The chemical problem at this site is that it is mostly loop, with nonpolar side chains mixed in among charged and polar ones. An antibody has to cover the greasy parts without stripping water from polar groups it cannot pair with. The target is the U-box domain of ubiquitin conjugation factor E4 A from Pongo abelii, and the binder is an antibody Fv.

Target sequence: DACDEFLDPIMSTLMCDPVVLPSSRVTVDRSTIARHLLSDQTDPFNRSPLTMDQIRPNTELKEKIQRWLAERKQQ

Starting design: VH: QVQLQESGPGLVKPSQTLSLTCSFSGFSLSSALMGVGWIRQPSGKGLEWLAHIVSNVIKAYNPSLKSRLTISKDTSKNQVSLKITSVTAADTAVYFCARVNIEEQALDSWGQGTLVTVSS VL: DIQMTQSTSSLSASVGDRVTITCRASQSISKRLNWYQQKPGKAVKLLIYWASKLASGVPSRFSGSGSGTDYTLTISSLQQEDFATYFCQQYDVNGSTFGQGTKLEIK

Predicted structure:
């Protein structure tokens, strides 16, 4: 029932800590990209070099997900 | 075996909205690294990339056409649709859908295409 | 927006020839470059991805090379079935651009 934009595009799970990959501009969950970078230091969506220190929070999306979760609790 | 097939109206009048559907089999949009893209080719001209949807959620559009394009999915029917608003004769083309393989960053299986003519 | 240029629109060659088709990007694309073959009445076919990787089922006489802005497709010994139009494409998750195409014709 979650909006597709709230789902991690690799794991298809609700994101807890959405982060932006700078080269592809794709948002994924932090745990997903952290795991990927252990084996391959690239952006999985365009193969550009990528390290964890380049990852930035997607605070707007995190707030949207948190609002959506809060609305479900009141139901 | 991967297969894709385009369907569309054949003929559309200027100013109307063109709706196209890609029906596919042999893969799923719920796969994180697959998608569907749309490409067109006017008669005697080259290929023009229009849009794609990948990983079920990531959409991108040709920036010169973005205001007129909408890509959408129906995962339960294995279909992806493209709408183009306010069509003109310049939108007359053969329209293709193709599977996007993110690991290859390529369109690795194509439909045969469907002709759409914009004419009064 | 990245533009892809195939400066040769048509090329004549004979069976057995070595043929090279070129493609130039308006900026470096870091090998995010594909080659496609189009024949009338047939589905478009992926030949080469990631500049030099041969797609499944594509004969080994096809090869790709290049880096930065300059890329080539080579057919080492042209066969009858290779007369077609060839397109290069830059692709990533945020968008794509095709070259104009190069038609390979019988000399």
């Amino acid at each position: 029932d979650a909006c597709d934009e709230f789902l991690d595009p690799i794991m298809s799970t609700l994101m807890c800590d959405p982060v932006v990959l700078p080269s592809s501009r794709v948002t994924v969950d932090r745990s997903t990209i952290a795991r990927h970078l252990l084996s391959d230091q690239t952006d999985p969506f365009n193969r550009s070099p990528l390290t964890m220190d380049q990852i930035r929070p997607n605070t707007e999306l995190k707030e949207k997900i948190q609002r959506w979760l809060a609305e479900r609790k009141q139901q | 075996q991967v297969q894709l097939q385009e369907s569309g109206p054949g003929l559309v009048k200027p100013s109307q909205t063109l709706s196209l559907t890609c029906s596919f089999s042999g893969f799923s949009l719920s796969s994180a690294l697959m998608g569907v893209g749309w490409i067109r080719q006017p008669s005697g001209k080259g290929l023009e990339w229009l849009a794609h949807i990948v990983s079920n959620v990531i959409k991108a559009y040709n920036p010169s056409l973005k205001s007129r394009l909408t890509i959408s999915k129906d995962t339960s029917k294995n279909q992806v649709s493209l709408k183009i608003t306010s069509v003109t004769a310049a939108d007359t083309a053969v329209y293709f859908c193709a599977r996007v393989n993110i690991e290859e960053q390529a369109l690795d299986s194509w439909g045969q295409g469907t002709l759409v003519t914009v004419s009064s | 927006d990245i533009q892809m240029t195939q400066s040769t629109s048509s090329l004549s060659a004979s069976v057995g020839d070595r043929v090279t088709i070129t493609c130039r990007a308006s900026q470096s694309i870091s090998k995010r470059l594909n080659w496609y073959q189009q024949k009338p009445g047939k589905a478009v076919k992926l030949l080469i991805y990631w500049a030099s990787k041969l797609a499944s089922g594509v004969p080994s006489r096809f090869s790709g090379s290049g880096s930065g802005t300059d890329y080539t497709l080579t057919i080492s010994s042209l066969q009858q079935e290779d007369f077609a139009t060839y397109f290069c494409q830059q692709y990533d998750v945020n968008g794509s651009t095709f070259g104009q195409g190069t038609k390979l014709e019988i000399k």

All structures and effects here come from comparing computed models of the complex, not from measurement. Numbering is sequential along each chain and follows no antibody scheme. Each step edits the incumbent, meaning the best design so far.

## Step 1: heavy-chain 32, light-chain 92

The variant with heavy-chain alanine 32 to aspartate and light-chain aspartate 92 to asparagine is predicted to bind less strongly than the start. Neither design docks convincingly, so the comparison is uncertain and no contacts explain what these CDR-H1 and CDR-L3 edits do. The start remains the incumbent.

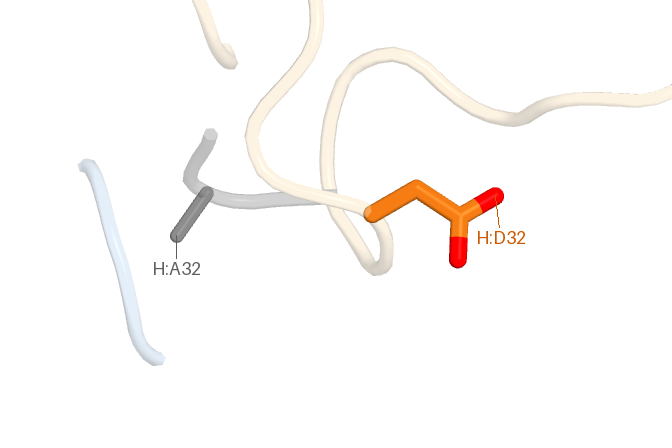
Heavy-chain alanine 32 to aspartate, with the old binder laid onto the new pose, the old side chain gray and the new one orange; target residues, blue in close-ups, are too distant to appear here. These views use one predicted model apiece and draw its polar contacts as dashes; the text goes by what most predictions agree on, which may be fewer bonds.

## Step 2: heavy-chain 32 and 59

Relative to the incumbent, heavy-chain alanine 32 to proline with lysine 59 to arginine makes the predicted interaction stronger. A credible pose appears, in which Pro32 grazes target Pro9 and Ile10 while Arg59 in CDR-H2 forms a salt bridge with target Asp4. Proline may stiffen its loop, and arginine pairs well with a carboxylate, but their shares cannot be separated. Both carry forward.

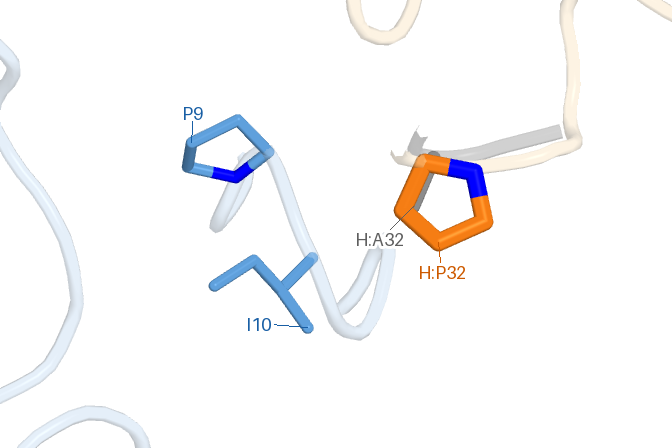
Heavy-chain alanine 32 to proline, with target Pro9 and Ile10.

## Step 3: light-chain 94

If light-chain asparagine 94 to aspartate is tested, it is expected to come out far behind the incumbent. Asn94 in CDR-L3 hydrogen-bonds to the backbone of target Ser24 and rests against target Arg25; with aspartate, the pose becomes unreliable. The two are nearly the same size, so the likely cause is the lost amide donor or the added charge. Asn94 stays.

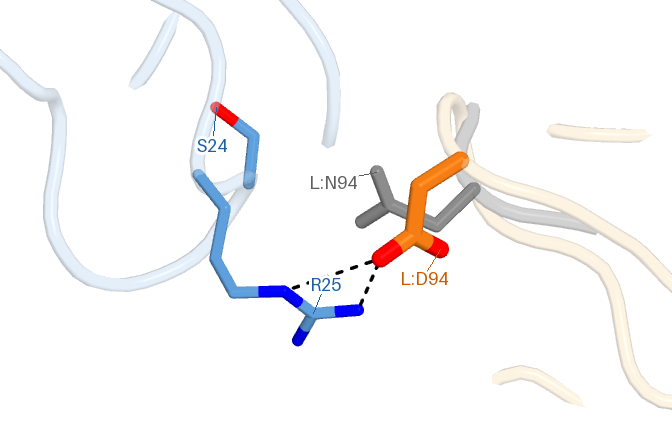
Light-chain asparagine 94 to aspartate, with target Ser24 and Arg25.

## Step 4: heavy-chain 30, light-chain 94

The variant with heavy-chain serine 30 to tyrosine and light-chain asparagine 94 to tyrosine is predicted to bind less strongly. Ser30 in CDR-H1 has no lasting contact to lose, whereas Asn94 has its bond to target Ser24. The variant finds no dependable pose, perhaps because a ring cannot stand in for that small amide, though either tyrosine could be responsible. Neither is kept.

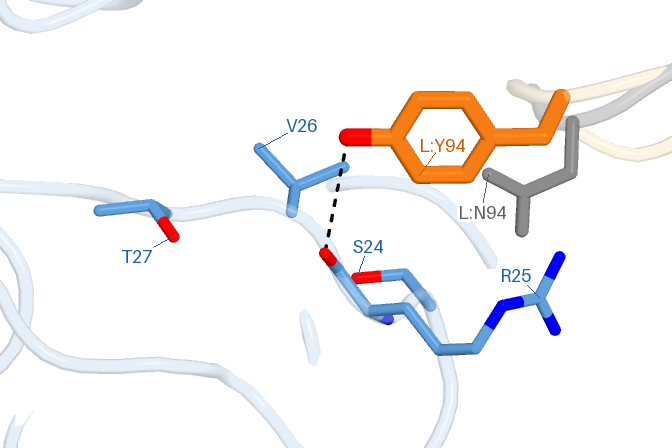
Light-chain asparagine 94 to tyrosine, with target Ser24, Arg25, Val26 and Thr27.

## Step 5: heavy-chain 58 and 104

Heavy-chain isoleucine 58 to leucine with glutamate 104 to aspartate strengthens the modelled interaction. Leu58 in CDR-H2 covers the same nonpolar patch as isoleucine: target Pro9, Val26 and Phe45. Asp104 in CDR-H3 just reaches target Arg47, where glutamate has no steady contact, and light-chain Arg32 loses a hydrogen bond to target Ser48. These contacts do not clearly explain the gain. Both edits carry forward.

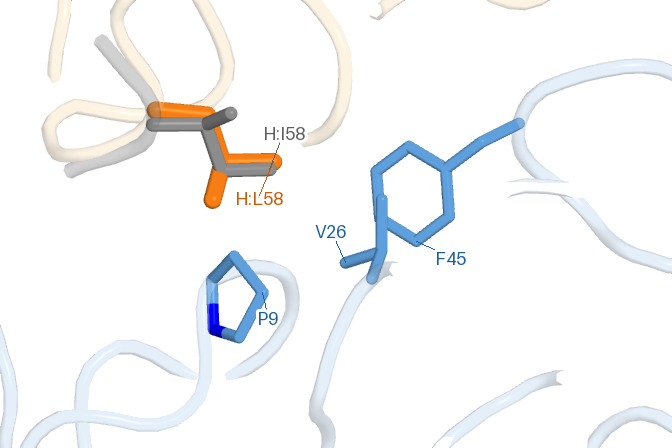
Heavy-chain isoleucine 58 to leucine, with target Pro9, Val26 and Phe45.

## Step 6: heavy-chain 58

In a test, heavy-chain leucine 58 to tyrosine is expected to fall far behind the incumbent. Leucine sits against target Pro9, Val26 and Phe45, while the tyrosine variant cannot be placed reliably. Since isoleucine also fits here, the patch probably suits a compact aliphatic group better than a long ring with a polar tip. Leu58 stays.

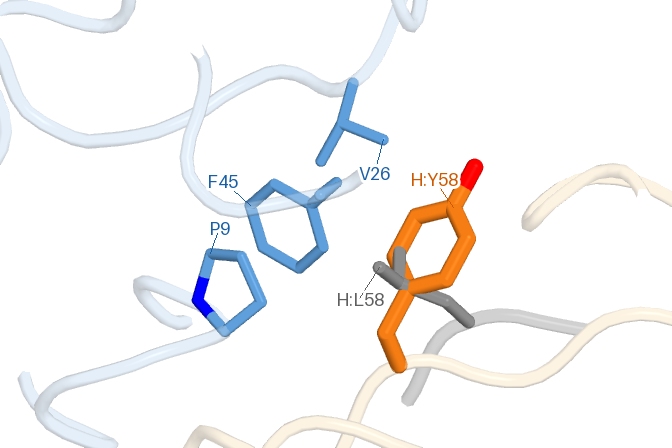
Heavy-chain leucine 58 to tyrosine, with target Pro9, Val26 and Phe45.

## Step 7: heavy-chain 56

The heavy-chain asparagine 56 to leucine variant is predicted to bind about as strongly as the incumbent. Either side chain at this CDR-H2 position only skims target Asp4 and Ser12, so leucine presumably has little to bury. Heavy-chain Gln105 gains contact with target Asn46 and light-chain Arg32 regains its bond to target Ser48, without net benefit. The edit is dropped.

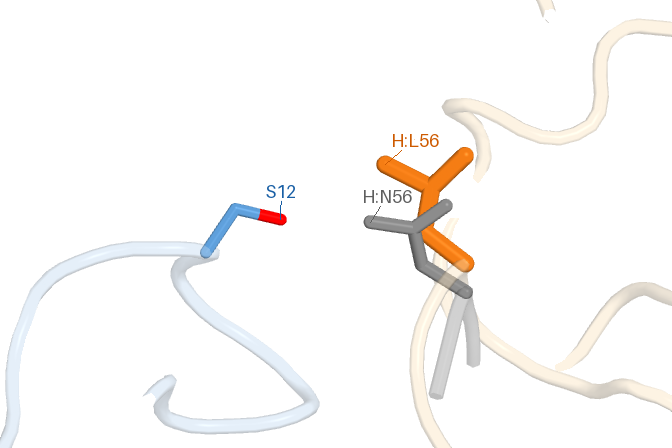
Heavy-chain asparagine 56 to leucine, with target Ser12.

## Step 8: heavy-chain 55, light-chain 94

Relative to the incumbent, heavy-chain serine 55 to phenylalanine with light-chain asparagine 94 to aspartate makes the predicted interaction much weaker. Ser55 in CDR-H2 lies against target Pro9 and Asn94 bonds to target Ser24, but the variant has no trustworthy pose. Asp94 is already damaging alone, so this says little about phenylalanine. Both are discarded.

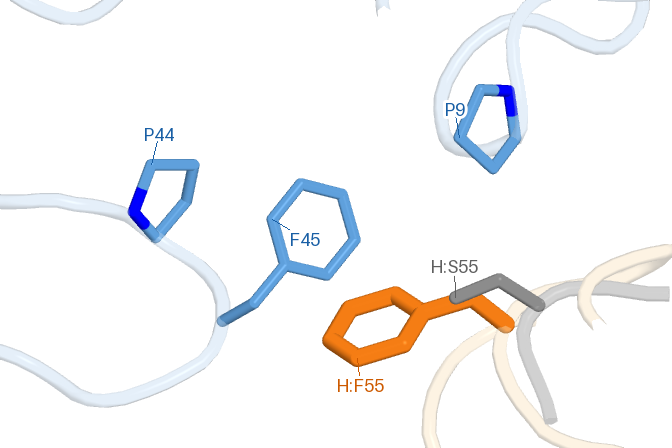
Heavy-chain serine 55 to phenylalanine, with target Pro9, Pro44 and Phe45.

## Step 9: heavy-chain 56 and 58

If heavy-chain asparagine 56 to arginine and leucine 58 to isoleucine are tested together, they are expected to finish far behind. Unlike the peripheral asparagine, Arg56 presses on target Pro9 and Ser12 and hydrogen-bonds to the target's Ser12 and its Asp8 and Pro9 backbone. Light-chain Arg32 and Val93 also pick up target Ser48 and Ser24, respectively.

However, Ile58 retains only target Val26 and Phe45, and heavy-chain Val57 loses target Pro9 too. Isoleucine does reach Pro9 in an earlier design, so arginine may be displacing useful nonpolar packing. Neither edit is kept.

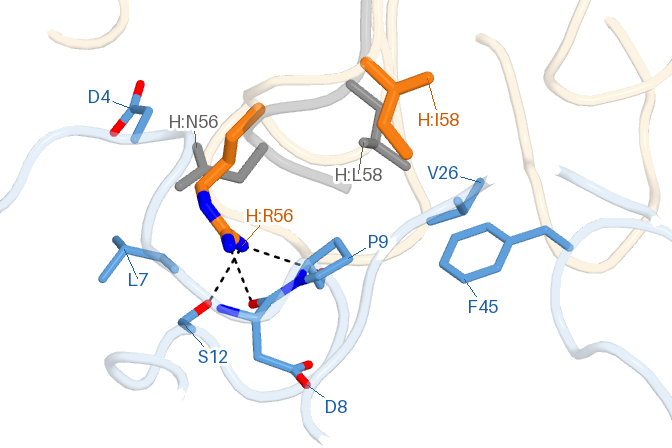
Heavy-chain asparagine 56 to arginine and leucine 58 to isoleucine, with target residues including Asp8, Pro9, Ser12, Val26 and Phe45.

## Step 10: heavy-chain 56, light-chain 91

The variant with heavy-chain asparagine 56 to glycine and light-chain tyrosine 91 to phenylalanine is predicted to bind more strongly. Gly56 only brushes target Asp4, and neither ring at 91 in CDR-L3 steadily touches the target. The new contact is next door, where heavy-chain Ser55 hydrogen-bonds to the backbone of target Pro9. Glycine may let the loop settle, though Phe91 could help indirectly. Both carry forward.

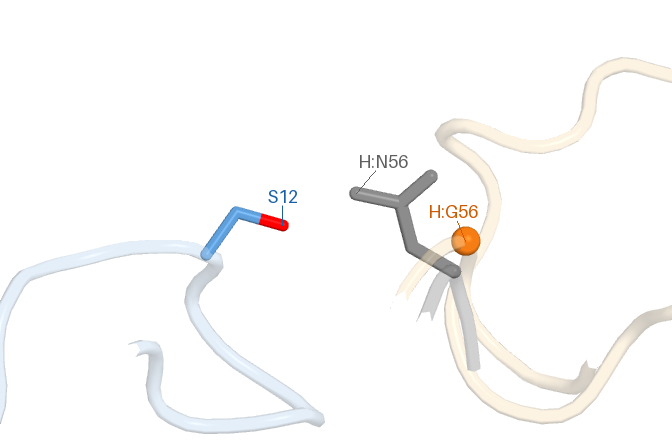
Heavy-chain asparagine 56 to glycine, with target Ser12.

## Step 11: heavy-chain 56, light-chain 32

Heavy-chain glycine 56 to proline with light-chain arginine 32 to methionine greatly weakens the modelled interaction. Met32 in CDR-L1 keeps arginine's contact with target Asn46, and Pro56 now meets target Pro9, Ile10 and Ser12. But heavy-chain Ser55 loses both its bond and its packing with target Pro9, and heavy-chain framework Lys73 loses a salt bridge to target Asp4. Proline plausibly distorts the loop, and a new contact between heavy-chain Gln105 and target Asn46 does not compensate. The incumbent stands.

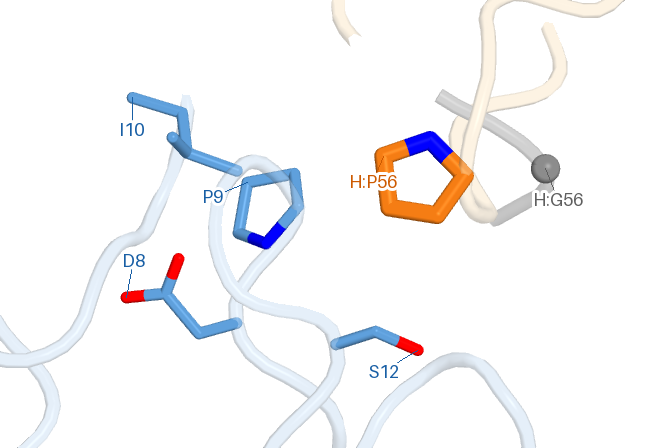
Heavy-chain glycine 56 to proline, with target Asp8, Pro9, Ile10 and Ser12.

## Step 12: heavy-chain 59, light-chain 32

Tested together, heavy-chain arginine 59 to lysine and light-chain arginine 32 to leucine are expected to trail the incumbent badly. The salt bridge from 59 to target Asp4 disappears, and Leu32 barely holds the contact with target Asn46. Lysine keeps the charge, so that bridge seems to need arginine's reach or geometry, though either edit may drive the loss. Both arginines stay.

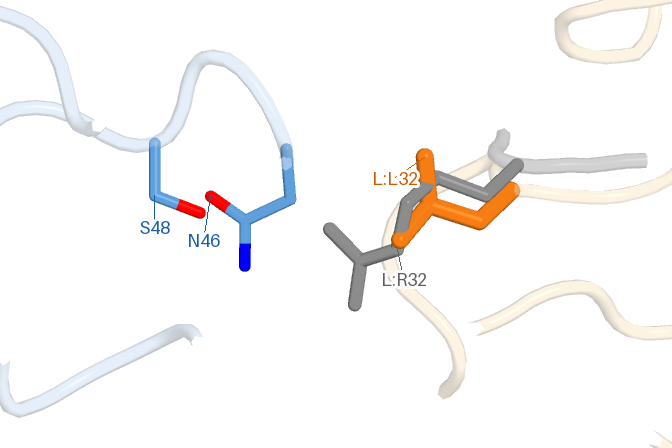
Light-chain arginine 32 to leucine, with target Asn46 and Ser48.

## Step 13: light-chain 93

The light-chain valine 93 to serine variant is predicted to bind far less strongly. Val93 in CDR-L3 leans on target Val26 and Phe45, sharing that patch with heavy-chain Leu58, and with serine no convincing pose remains. A small hydroxyl side chain probably cannot reproduce valine's branched, nonpolar fit. Val93 stays.

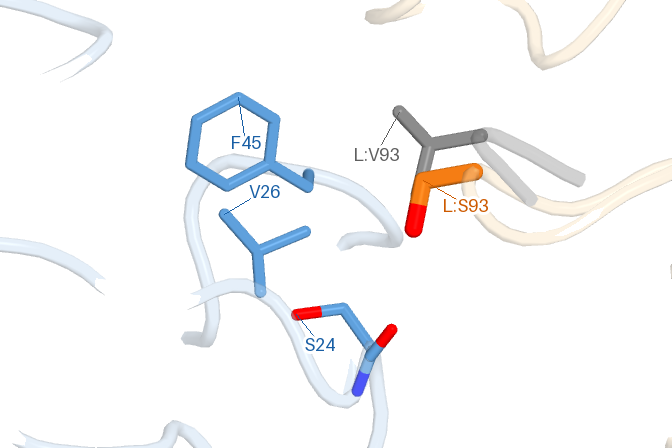
Light-chain valine 93 to serine, with target Ser24, Val26 and Phe45.

## Step 14: heavy-chain 32 and 57

Relative to the incumbent, heavy-chain proline 32 to phenylalanine with valine 57 to asparagine makes the computed interaction much weaker. Phe32 adds target Pro44 and Phe45 to proline's Ile10 contact, and light-chain Arg32 bonds to target Ser48. Yet Asn57 in CDR-H2 keeps only target Asp4, giving up Leu7 and Pro9.

Heavy-chain Leu33 also leaves target Phe45, and the heavy-chain Ser55 hydrogen bond and Lys73 salt bridge break. The ring may crowd its neighbour while asparagine suits a nonpolar surface poorly. Both are dropped.

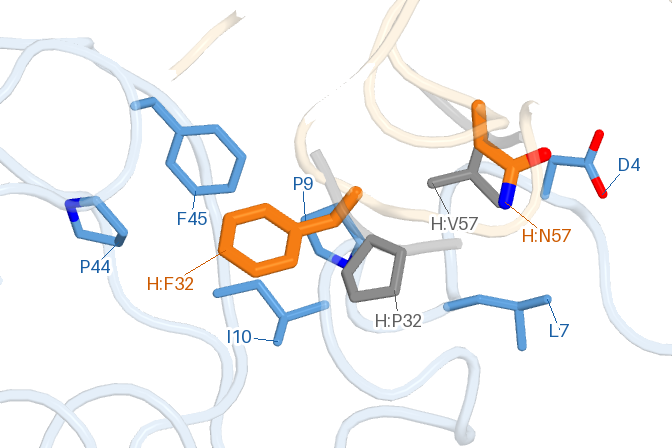
Heavy-chain valine 57 to asparagine and proline 32 to phenylalanine, with target Asp4, Leu7, Pro9, Ile10, Pro44 and Phe45.

## Step 15: heavy-chain 33 and 55

If heavy-chain leucine 33 to isoleucine and serine 55 to threonine are tested, they are expected to land far behind. Thr55 preserves serine's contacts with target Pro9, but Ile33 in CDR-H1 loses leucine's hold on target Phe45. That is the likelier cause, though it is not isolated. A close approach of like charges, light-chain Lys53 and target Arg47, also disappears without rescuing the variant. Neither edit is kept.

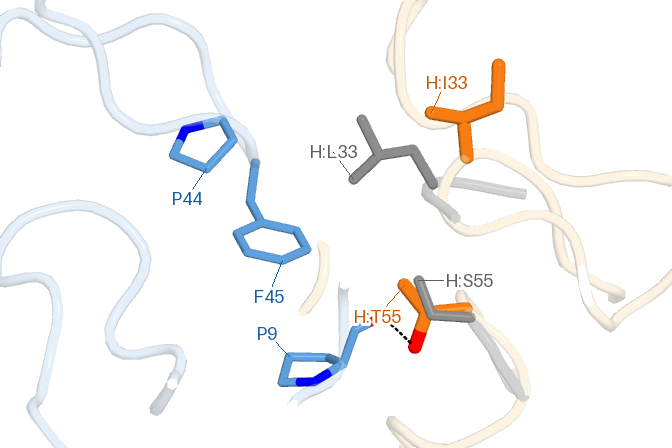
Heavy-chain serine 55 to threonine and leucine 33 to isoleucine, with target Pro9, Pro44 and Phe45.

## Step 16: light-chain 32 and 94

The variant with light-chain arginine 32 to serine and asparagine 94 to serine is predicted to bind much less strongly. Position 32 lets go of target Asn46, and 94 loses its bond to the target Ser24 backbone. Serine can donate a hydrogen bond but is probably too short in these places. The incumbent stands.

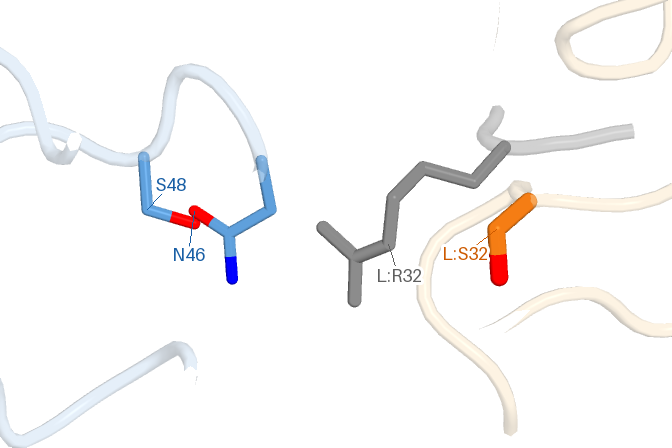
Light-chain arginine 32 to serine, with target Asn46 and Ser48.

## Step 17: light-chain 32 and 93

Light-chain arginine 32 to serine with valine 93 to leucine makes the predicted interaction far weaker. The original residues touch target Asn46, Val26 and Phe45, whereas the variant has no reliable placement. Leucine may be too large for valine's space, but Ser32 confounds that reading. Both are discarded.

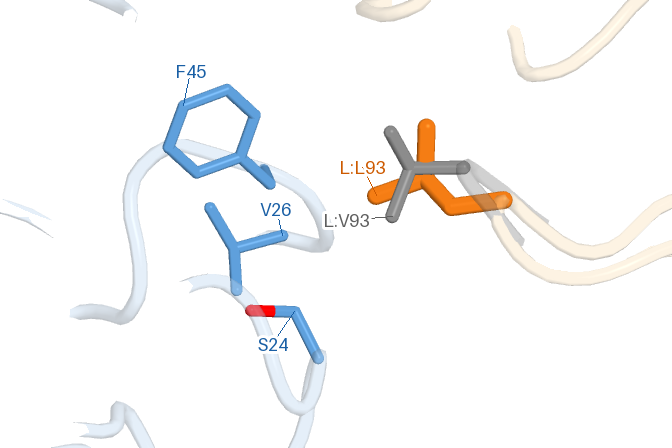
Light-chain valine 93 to leucine, with target Ser24, Val26 and Phe45.

## Step 18: heavy-chain 31

If heavy-chain serine 31 to threonine is tested, it is expected to come out ahead of the incumbent. Neither residue at this CDR-H1 position steadily touches the target, so contacts do not explain the gain. The edit is kept.

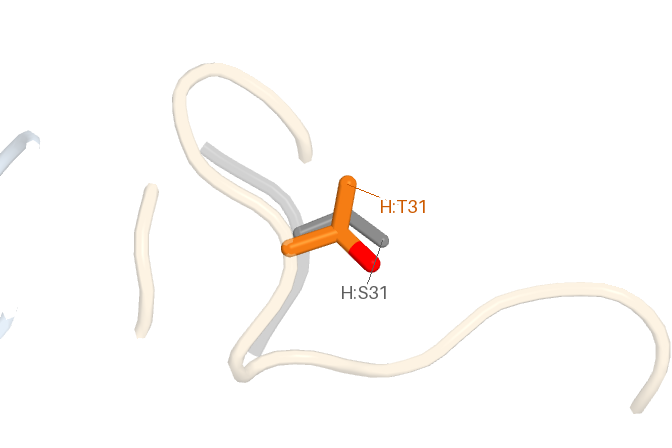
Heavy-chain serine 31 to threonine, with no target residue near enough to draw.

## The resulting design

The best design comes from step 18 and is predicted to bind far more strongly than the start, with a confidently modelled interface. Its new residues are heavy-chain Thr31, Pro32, Gly56, Leu58, Arg59 and Asp104, plus light-chain Phe91.

Final design: VH: QVQLQESGPGLVKPSQTLSLTCSFSGFSLSTPLMGVGWIRQPSGKGLEWLAHIVSGVLRAYNPSLKSRLTISKDTSKNQVSLKITSVTAADTAVYFCARVNIEDQALDSWGQGTLVTVSS VL: DIQMTQSTSSLSASVGDRVTITCRASQSISKRLNWYQQKPGKAVKLLIYWASKLASGVPSRFSGSGSGTDYTLTISSLQQEDFATYFCQQFDVNGSTFGQGTKLEIK

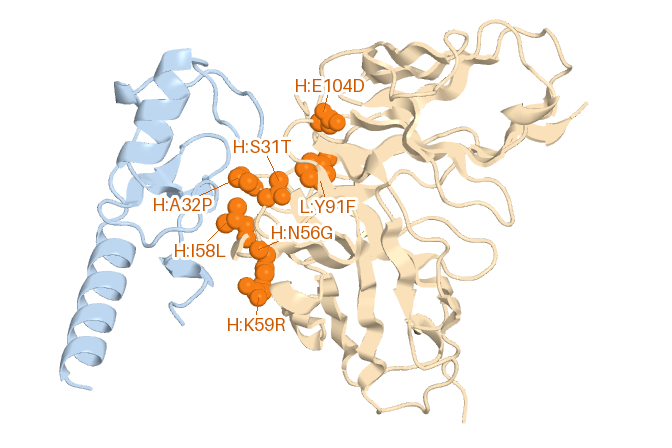
The whole final complex, with the target pale blue, the binder pale orange and side chains that differ from the start as orange spheres.

## What this target wants

The predictions favor compact nonpolar side chains around target Pro9, Val26 and Phe45. Heavy-chain Leu58 and light-chain Val93 have the clearest support, from single edits. Heavy-chain Leu33 and Ile102 add cover on target Phe45, while heavy-chain Val57 extends it to target Leu7 and heavy-chain Pro32 to target Ile10.

Around that patch, they favor specific polar partners: heavy-chain Arg59 and Lys73 for target Asp4, the amide of light-chain Asn94 for the target Ser24 backbone, and the long light-chain Arg32 against target Asn46. Heavy-chain Ser55, with glycine beside it, bonds to the backbone of target Pro9. In CDR-H3, Gln105 bonds to the target Phe45 backbone and the Glu103 backbone to target Arg47, which also rests against light-chain Trp50, although no edit probes these.

The predictions disfavor tyrosine at heavy-chain 58, serine at light-chain 93 and aspartate at light-chain 94. Less certainly, since the edits come in pairs, they argue against arginine or proline at heavy-chain 56 and against even conservative swaps at heavy-chain 33 and 59. Extra contacts do not pay in these models when they cost the existing fit on target Pro9 and Phe45.